# A helical minibinder on the surface of a DUF5619 protein

The surface covered by this binder, on a bacterial DUF5619 domain-containing protein, has three parts: strands bearing exposed tyrosine, leucine and methionine side chains, a helical edge with proline and serines, and a loop rich in alanine and aspartate. The binder is a helical protein of 93 residues.

Target sequence: MTLYHIHLVMARNKEFPEGNVHRGYDIHAPLDADGHLDKAAWEKSPSSSTVMRFWDGERSALGYLVHHPKGGWAFDYDPADADDDETGFRLSSHIFKQGEYISIRDHGEDELHTFVIDAVTQVN

Starting binder: SEDEEVEEIIKKFKKMKKKGPIALLLFVLQGIARLIKKLFGKKNPETKKIVDQIEEANFKADVEKKKELALKLANKYKDKFSEIYDDIKKVLQ

Co-folded model of the target and the binder:
Amino acid sequence: MTLYHIHLVMARNKEFPEGNVHRGYDIHAPLDADGHLDKAAWEKSPSSSTVMRFWDGERSALGYLVHHPKGGWAFDYDPADADDDETGFRLSSHIFKQGEYISIRDHGEDELHTFVIDAVTQVN
Amino acid sequence: SEDEEVEEIIKKFKKMKKKGPIALLLFVLQGIARLIKKLFGKKNPETKKIVDQIEEANFKADVEKKKELALKLANKYKDKFSEIYDDIKKVLQ
């Protein structure tokens, strides 16, 4: 399985006209040759796909990147809660390459935030 | 009480087992560790340290280190979680 570290930073927006490198995500995930999330590889080693949210100098959340039967990818910050659906984002068609944009609505957020993929690095 | 909290963790394990193998795996590698830290971490610095090391291994996506540390934690509390211990080892193989 080819595992990648994906570094996301907040893209330019109304609040931050130049973006914000102190807000984003560090994700580990398997990617296929086209840069899409590889569900088959994820199924073989689900615990390898992780997410850490950093927000203004804090590691504000740490969990897993998971695929739901409904066909969506989500962040799961609390694996001990069987009833908790963690996500407000959809990544099924996104290409994970440097310079691409991803919009995420995380758990407990009112609005969709857009991030730029700052780096994609193979880790194995 | 402590016994009641242990029983709640065992119930959560069984619930995750019914939900599916991926839910159970993620619970064993991270979810149960956070619950054990909450229950025993103030009284037991070694427990807190092991769980903090699991969280760092999760951050680094170090699967082999996660499994090693999760097994160490399970062995430490084998007697309290005897009902599910063999299942935990099976998940970590």

All structures and effects described here are computed predictions, and none has been confirmed by experiment. Each variant is made from the baseline, the best binder up to that point, and is compared with it.

## The central strands and helical edge

Changing leucine 26 to phenylalanine and leucine 29 to lysine is expected to reduce affinity sharply. Binder Leu26 rests against target Ser47 and Tyr64, which Leu29 only grazes. The variant has no reliable binding geometry. Extra bulk or a charge beside the tyrosine ring could be responsible.

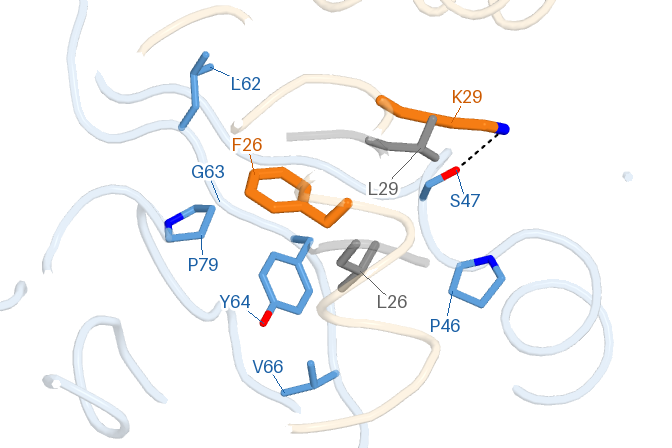
Leucine 26 to phenylalanine and leucine 29 to lysine near target Ser47 and Tyr64, with old side chains gray, new ones orange and target residues blue. Dashes in these pictures mark polar contacts in a single prediction; the text goes by what most predictions agree on, which may be fewer bonds.

With isoleucine 22 to tyrosine and phenylalanine 59 to leucine, predicted affinity falls steeply. Binder Ile22 normally meets target Trp42 and Pro46, while Phe59 covers target Met52, Arg59 and Leu62. Two separate patches change at once, and the binder can no longer be placed with confidence.

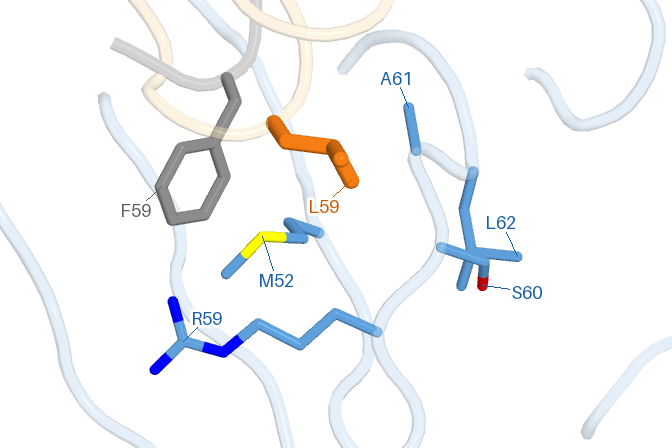
Phenylalanine 59 to leucine beside target Met52, Arg59 and Leu62.

Valine 63 to threonine with lysine 66 to glutamine is expected to enhance affinity greatly, and the pair enters the baseline. Binder Thr63 still touches target Ser48. Gln66 keeps lysine's hydrogen bond to the backbone of target Ser47 and adds one to its side chain. Neutral polar groups plausibly suit these serines, although neither mutation is tested alone.

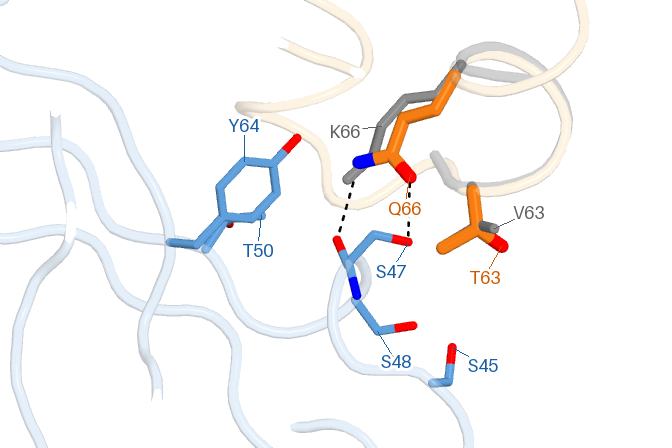
Valine 63 to threonine and lysine 66 to glutamine near target Ser47 and Ser48.

Leucine 26 to methionine plus glutamine 66 to histidine is predicted to be very harmful. Binder Leu26 lies among target Ser47, Tyr64 and Pro79, and Gln66 bonds to that serine. Flexible methionine may fit less snugly, or histidine may miss the bonds, but no dependable complex emerges to show this.

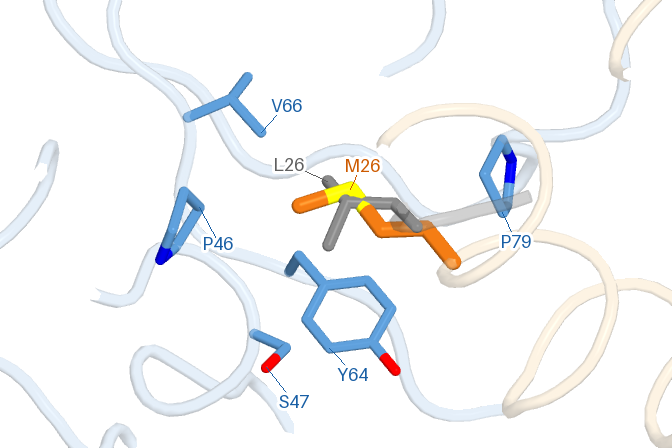
Leucine 26 to methionine among target Ser47, Tyr64 and Pro79.

After glutamine 30 to leucine and phenylalanine 59 to leucine, predicted affinity rises, and both are kept. Binder Leu30 meets target Tyr64 and Pro79 as glutamine did, probably matching their rings better with its nonpolar surface. Leu59 retains target Met52 and Leu62 but releases Arg59. Its acceptance here suggests that binder Tyr22 drove the earlier loss, though the surrounding sequence differs.

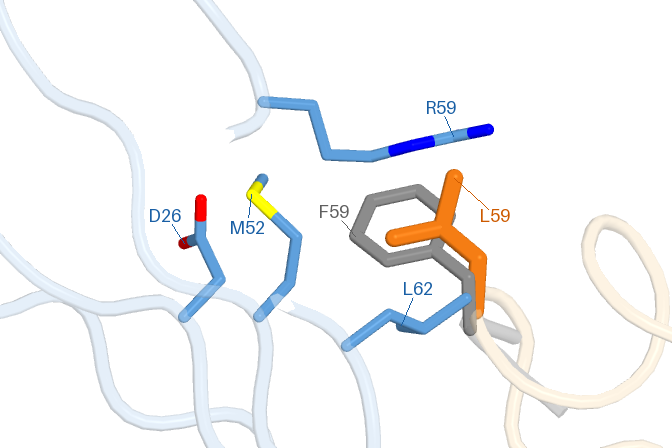
Phenylalanine 59 to leucine with target Asp26, Met52, Arg59 and Leu62.

## Between the strands and the loop

Mutating leucine 25 to glutamine and phenylalanine 27 to valine is expected to reduce affinity severely. Binder Leu25 brushes target Pro46 and Ser47, and Phe27 leans on target Ala80. These modest contacts do not explain why the variant lacks a convincing placement; the binder's own packing may suffer.

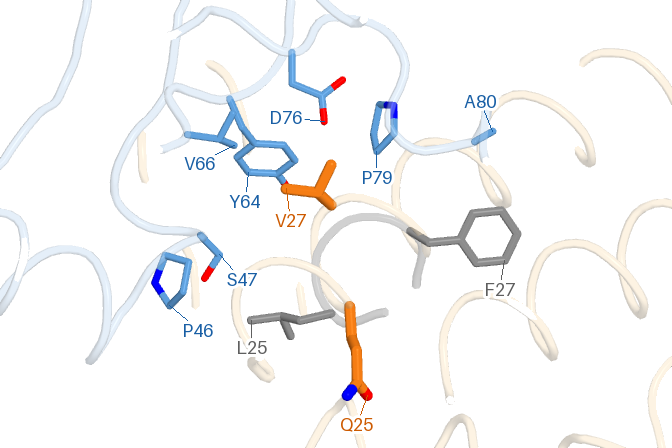
Leucine 25 to glutamine and phenylalanine 27 to valine, overlaid on the baseline pose near target Pro46 and Ala80.

Arginine 34 to leucine with glutamate 55 to valine brings a large fall in predicted affinity. Binder Arg34 links the backbones of target Leu62 and Tyr77 through hydrogen bonds, and Glu55 lies against the same leucine. A leucine side chain cannot form those bonds, which may be why the variant's position is uncertain.

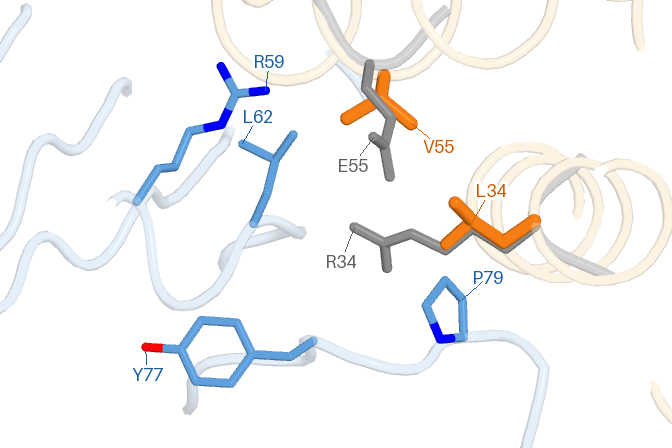
Arginine 34 to leucine and glutamate 55 to valine, overlaid on the baseline pose near target Leu62 and Tyr77.

## The strand surface around target Thr50

The combination of asparagine 58 to glutamine and threonine 63 to valine is predicted to be strongly harmful. Binder Gln58 keeps a hydrogen bond to the backbone of target Gly63 but loses the one to Tyr64. Val63 cannot make the bonds that threonine now forms with target Ser47. Distant contacts also change, suggesting that the whole binder shifts.

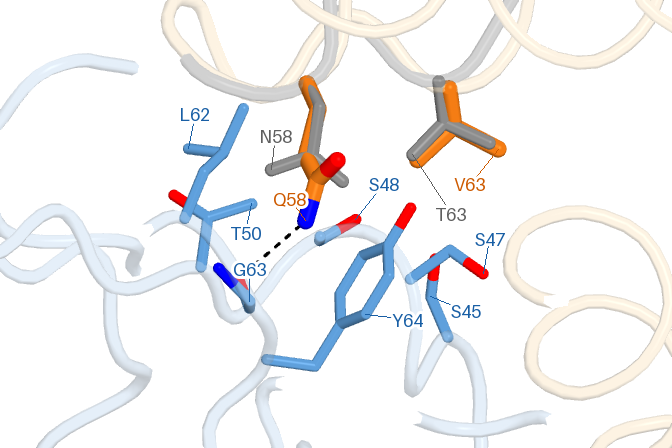
Asparagine 58 to glutamine and threonine 63 to valine near target Ser47, Gly63 and Tyr64.

Asparagine 58 to isoleucine, made alone, is predicted to be helpful and joins the baseline. The hydrogen bonds to target Gly63 and Tyr64 disappear. Binder Ile58 instead nestles against target Thr50, Leu62 and Tyr64, and its backbone bonds to the threonine. Nonpolar packing apparently outweighs the polar contacts given up.

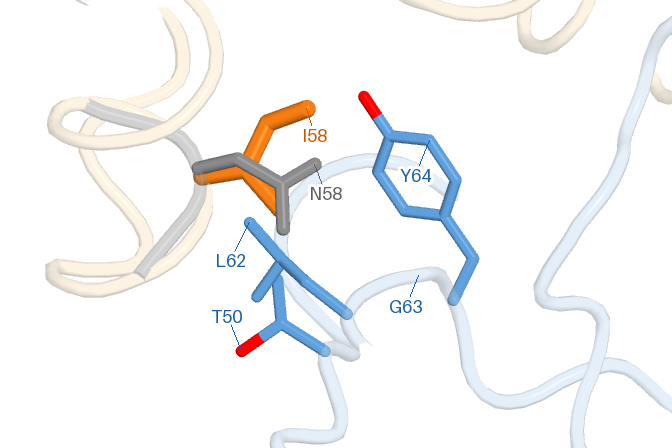
Asparagine 58 to isoleucine among target Thr50, Leu62 and Tyr64.

For isoleucine 58 to phenylalanine with leucine 59 to isoleucine, predicted affinity drops markedly. Binder Phe58 covers much the same patch but loses the backbone bond to target Thr50, while Ile59 trades target Met52 for Arg59. The ring may be too large to let the binder sit close.

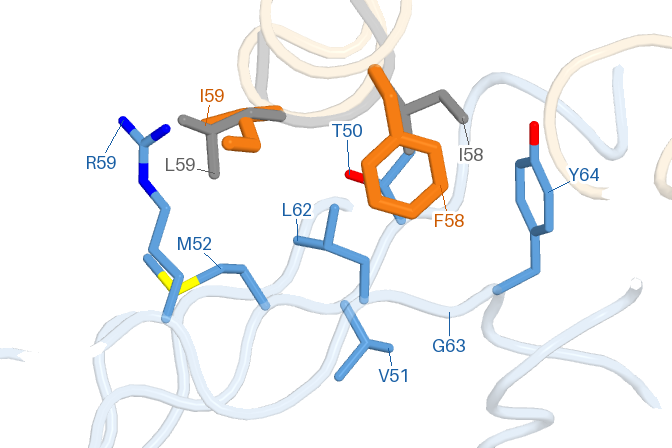
Isoleucine 58 to phenylalanine and leucine 59 to isoleucine near target Thr50, Met52 and Leu62.

## The flanks at target Pro46 and Ala82

Lysine 19 to histidine with leucine 25 to isoleucine leaves predicted affinity about the same, and the baseline stands. Binder His19 still touches target Ala82, but loses the hydrogen bond to its backbone and the salt bridge to target Asp84. Ile25 loses steady contact with target Pro46. These contacts appear dispensable.

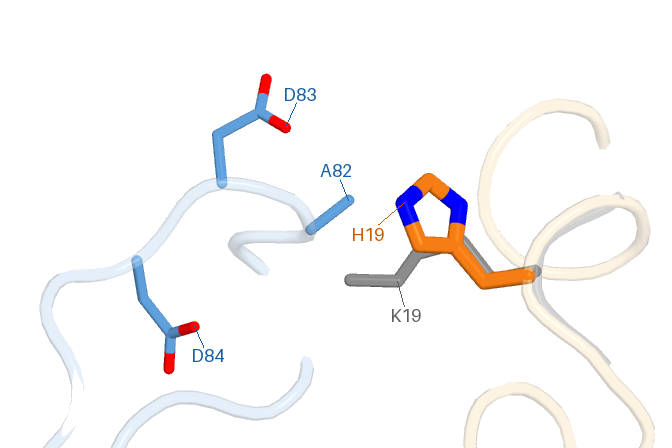
Lysine 19 to histidine beside target Ala82, Asp83 and Asp84.

Leucine 25 to tyrosine and isoleucine 58 to aspartate together are expected to reduce affinity greatly. No trustworthy arrangement is found. Aspartate would put a charge against target Leu62 and Tyr64, where shedding water is probably costly, though tyrosine could also crowd target Pro46.

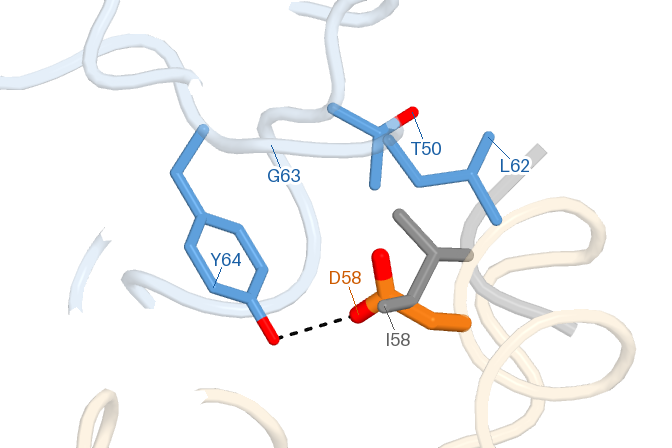
Isoleucine 58 to aspartate near target Thr50, Leu62 and Tyr64.

Pairing phenylalanine 27 to isoleucine with glutamate 55 to aspartate is predicted to be very harmful. Binder residue 27 moves from target Ala80 to Pro46, Ser47, Tyr64 and Pro79, and the shorter Asp55 loses a salt bridge to target Arg59. The new contacts probably reflect a displaced helix, since binder Ile22 also leaves target Trp42.

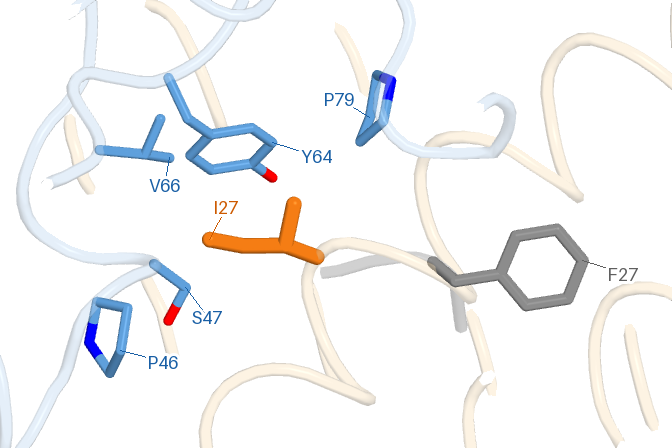
Phenylalanine 27 to isoleucine near target Pro46, Tyr64 and Pro79, with the old binder overlaid on the new pose.

## The acidic loop and outer rim

With methionine 16 to tryptophan and alanine 61 to aspartate, predicted affinity falls. Binder Met16 spans target Ala80, Asp81 and Ala82, whereas Trp16 exchanges the last for target Pro79. Binder Asp61 gains a hydrogen bond to target His28. The cost may lie centrally, where binder Leu26 loses target Pro79 and binder Ile58 loses its backbone bond.

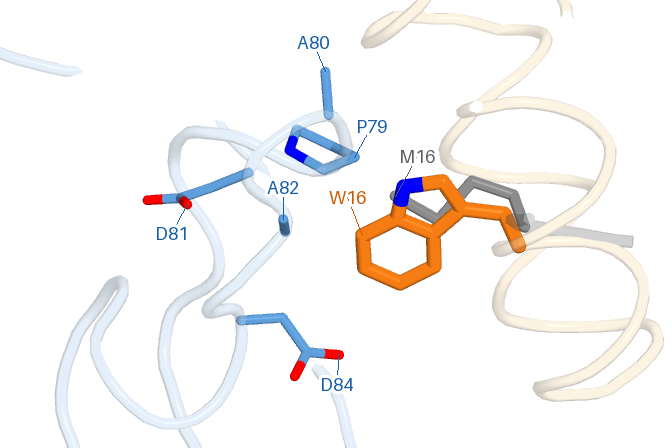
Methionine 16 to tryptophan along target Pro79, Ala80 and Asp81.

Methionine 16 to arginine with leucine 59 to isoleucine is predicted to be harmless, but brings no clear gain and is not kept. Binder Arg16 hydrogen-bonds to the backbones of target Pro79 and Asp81, and Ile59 again swaps target Met52 for Arg59. Unless arginine masks a penalty, this points to binder Phe58 as the main problem in the earlier Ile59 variant.

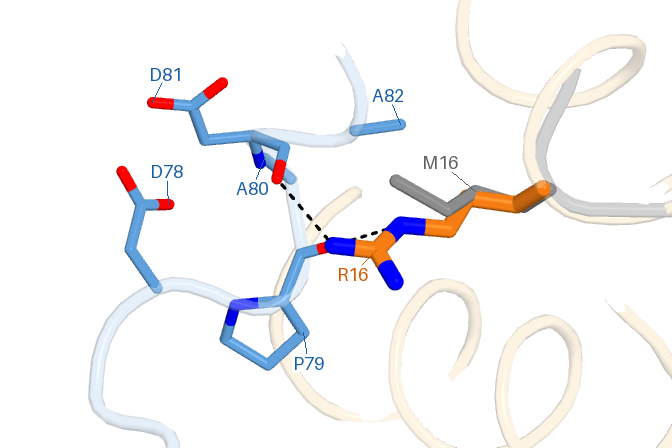
Methionine 16 to arginine beside target Pro79, Asp81 and Ala82.

Lysine 19 to isoleucine plus threonine 63 to histidine has little effect on predicted affinity, so the baseline remains. Binder Ile19 gives up lysine's polar bonds and only skims target Ala82. His63 sits loosely by target Ser45, Ser47 and Ser48, where threonine pressed against the latter two. Both positions seem fairly tolerant.

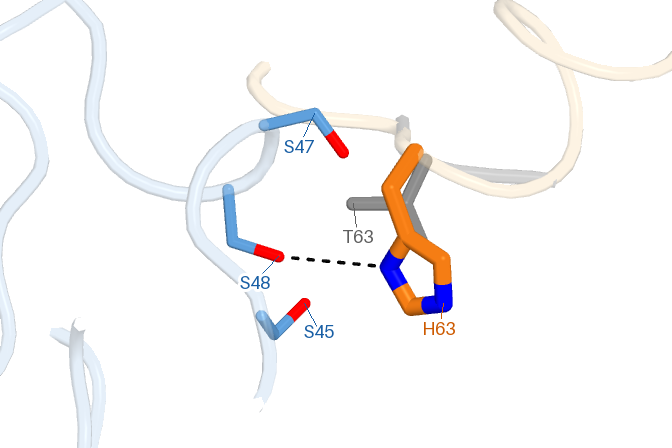
Threonine 63 to histidine near target Ser45, Ser47 and Ser48.

## The interface as a whole

The best design carries glutamine 30 to leucine, asparagine 58 to isoleucine, phenylalanine 59 to leucine, valine 63 to threonine and lysine 66 to glutamine. Its modelled interface is confident, and its predicted affinity is far above that of the starting binder.

Final binder: SEDEEVEEIIKKFKKMKKKGPIALLLFVLLGIARLIKKLFGKKNPETKKIVDQIEEAILKADTEKQKELALKLANKYKDKFSEIYDDIKKVLQ

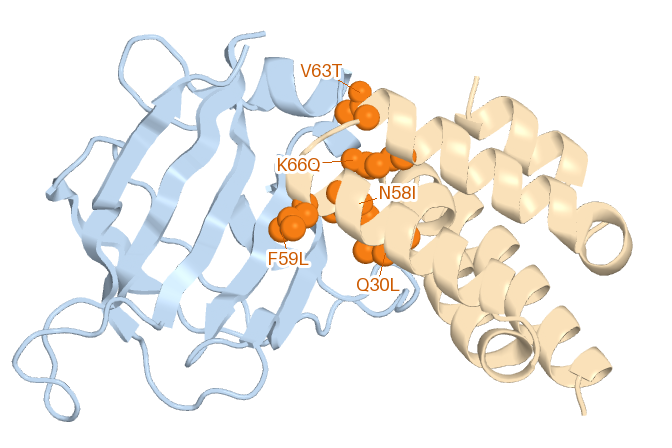
The final complex, with the target pale blue, the binder pale orange and side chains that differ from the start as orange spheres.

The predictions favor medium-sized aliphatic side chains over target Leu62, Tyr64 and Pro79: leucine at binder positions 26, 30 and 59, and isoleucine at 58, the only choice tested alone. Around this center they favor polar partners, with binder Gln66 and Thr63 at the target's serines, Arg34 reaching the target backbone and Glu55 paired with target Arg59. Binder Ile22 and Phe27 appear worth preserving, while position 19 accepts varied side chains and position 16 can take arginine.

On the less certain evidence of paired mutations, the predictions disfavor aromatic bulk at binder positions 22, 26 and 58, charge at 29 or 58, and smaller branched residues at 27. Even substitutions as mild as methionine at 26 or glutamine at 58 call for caution.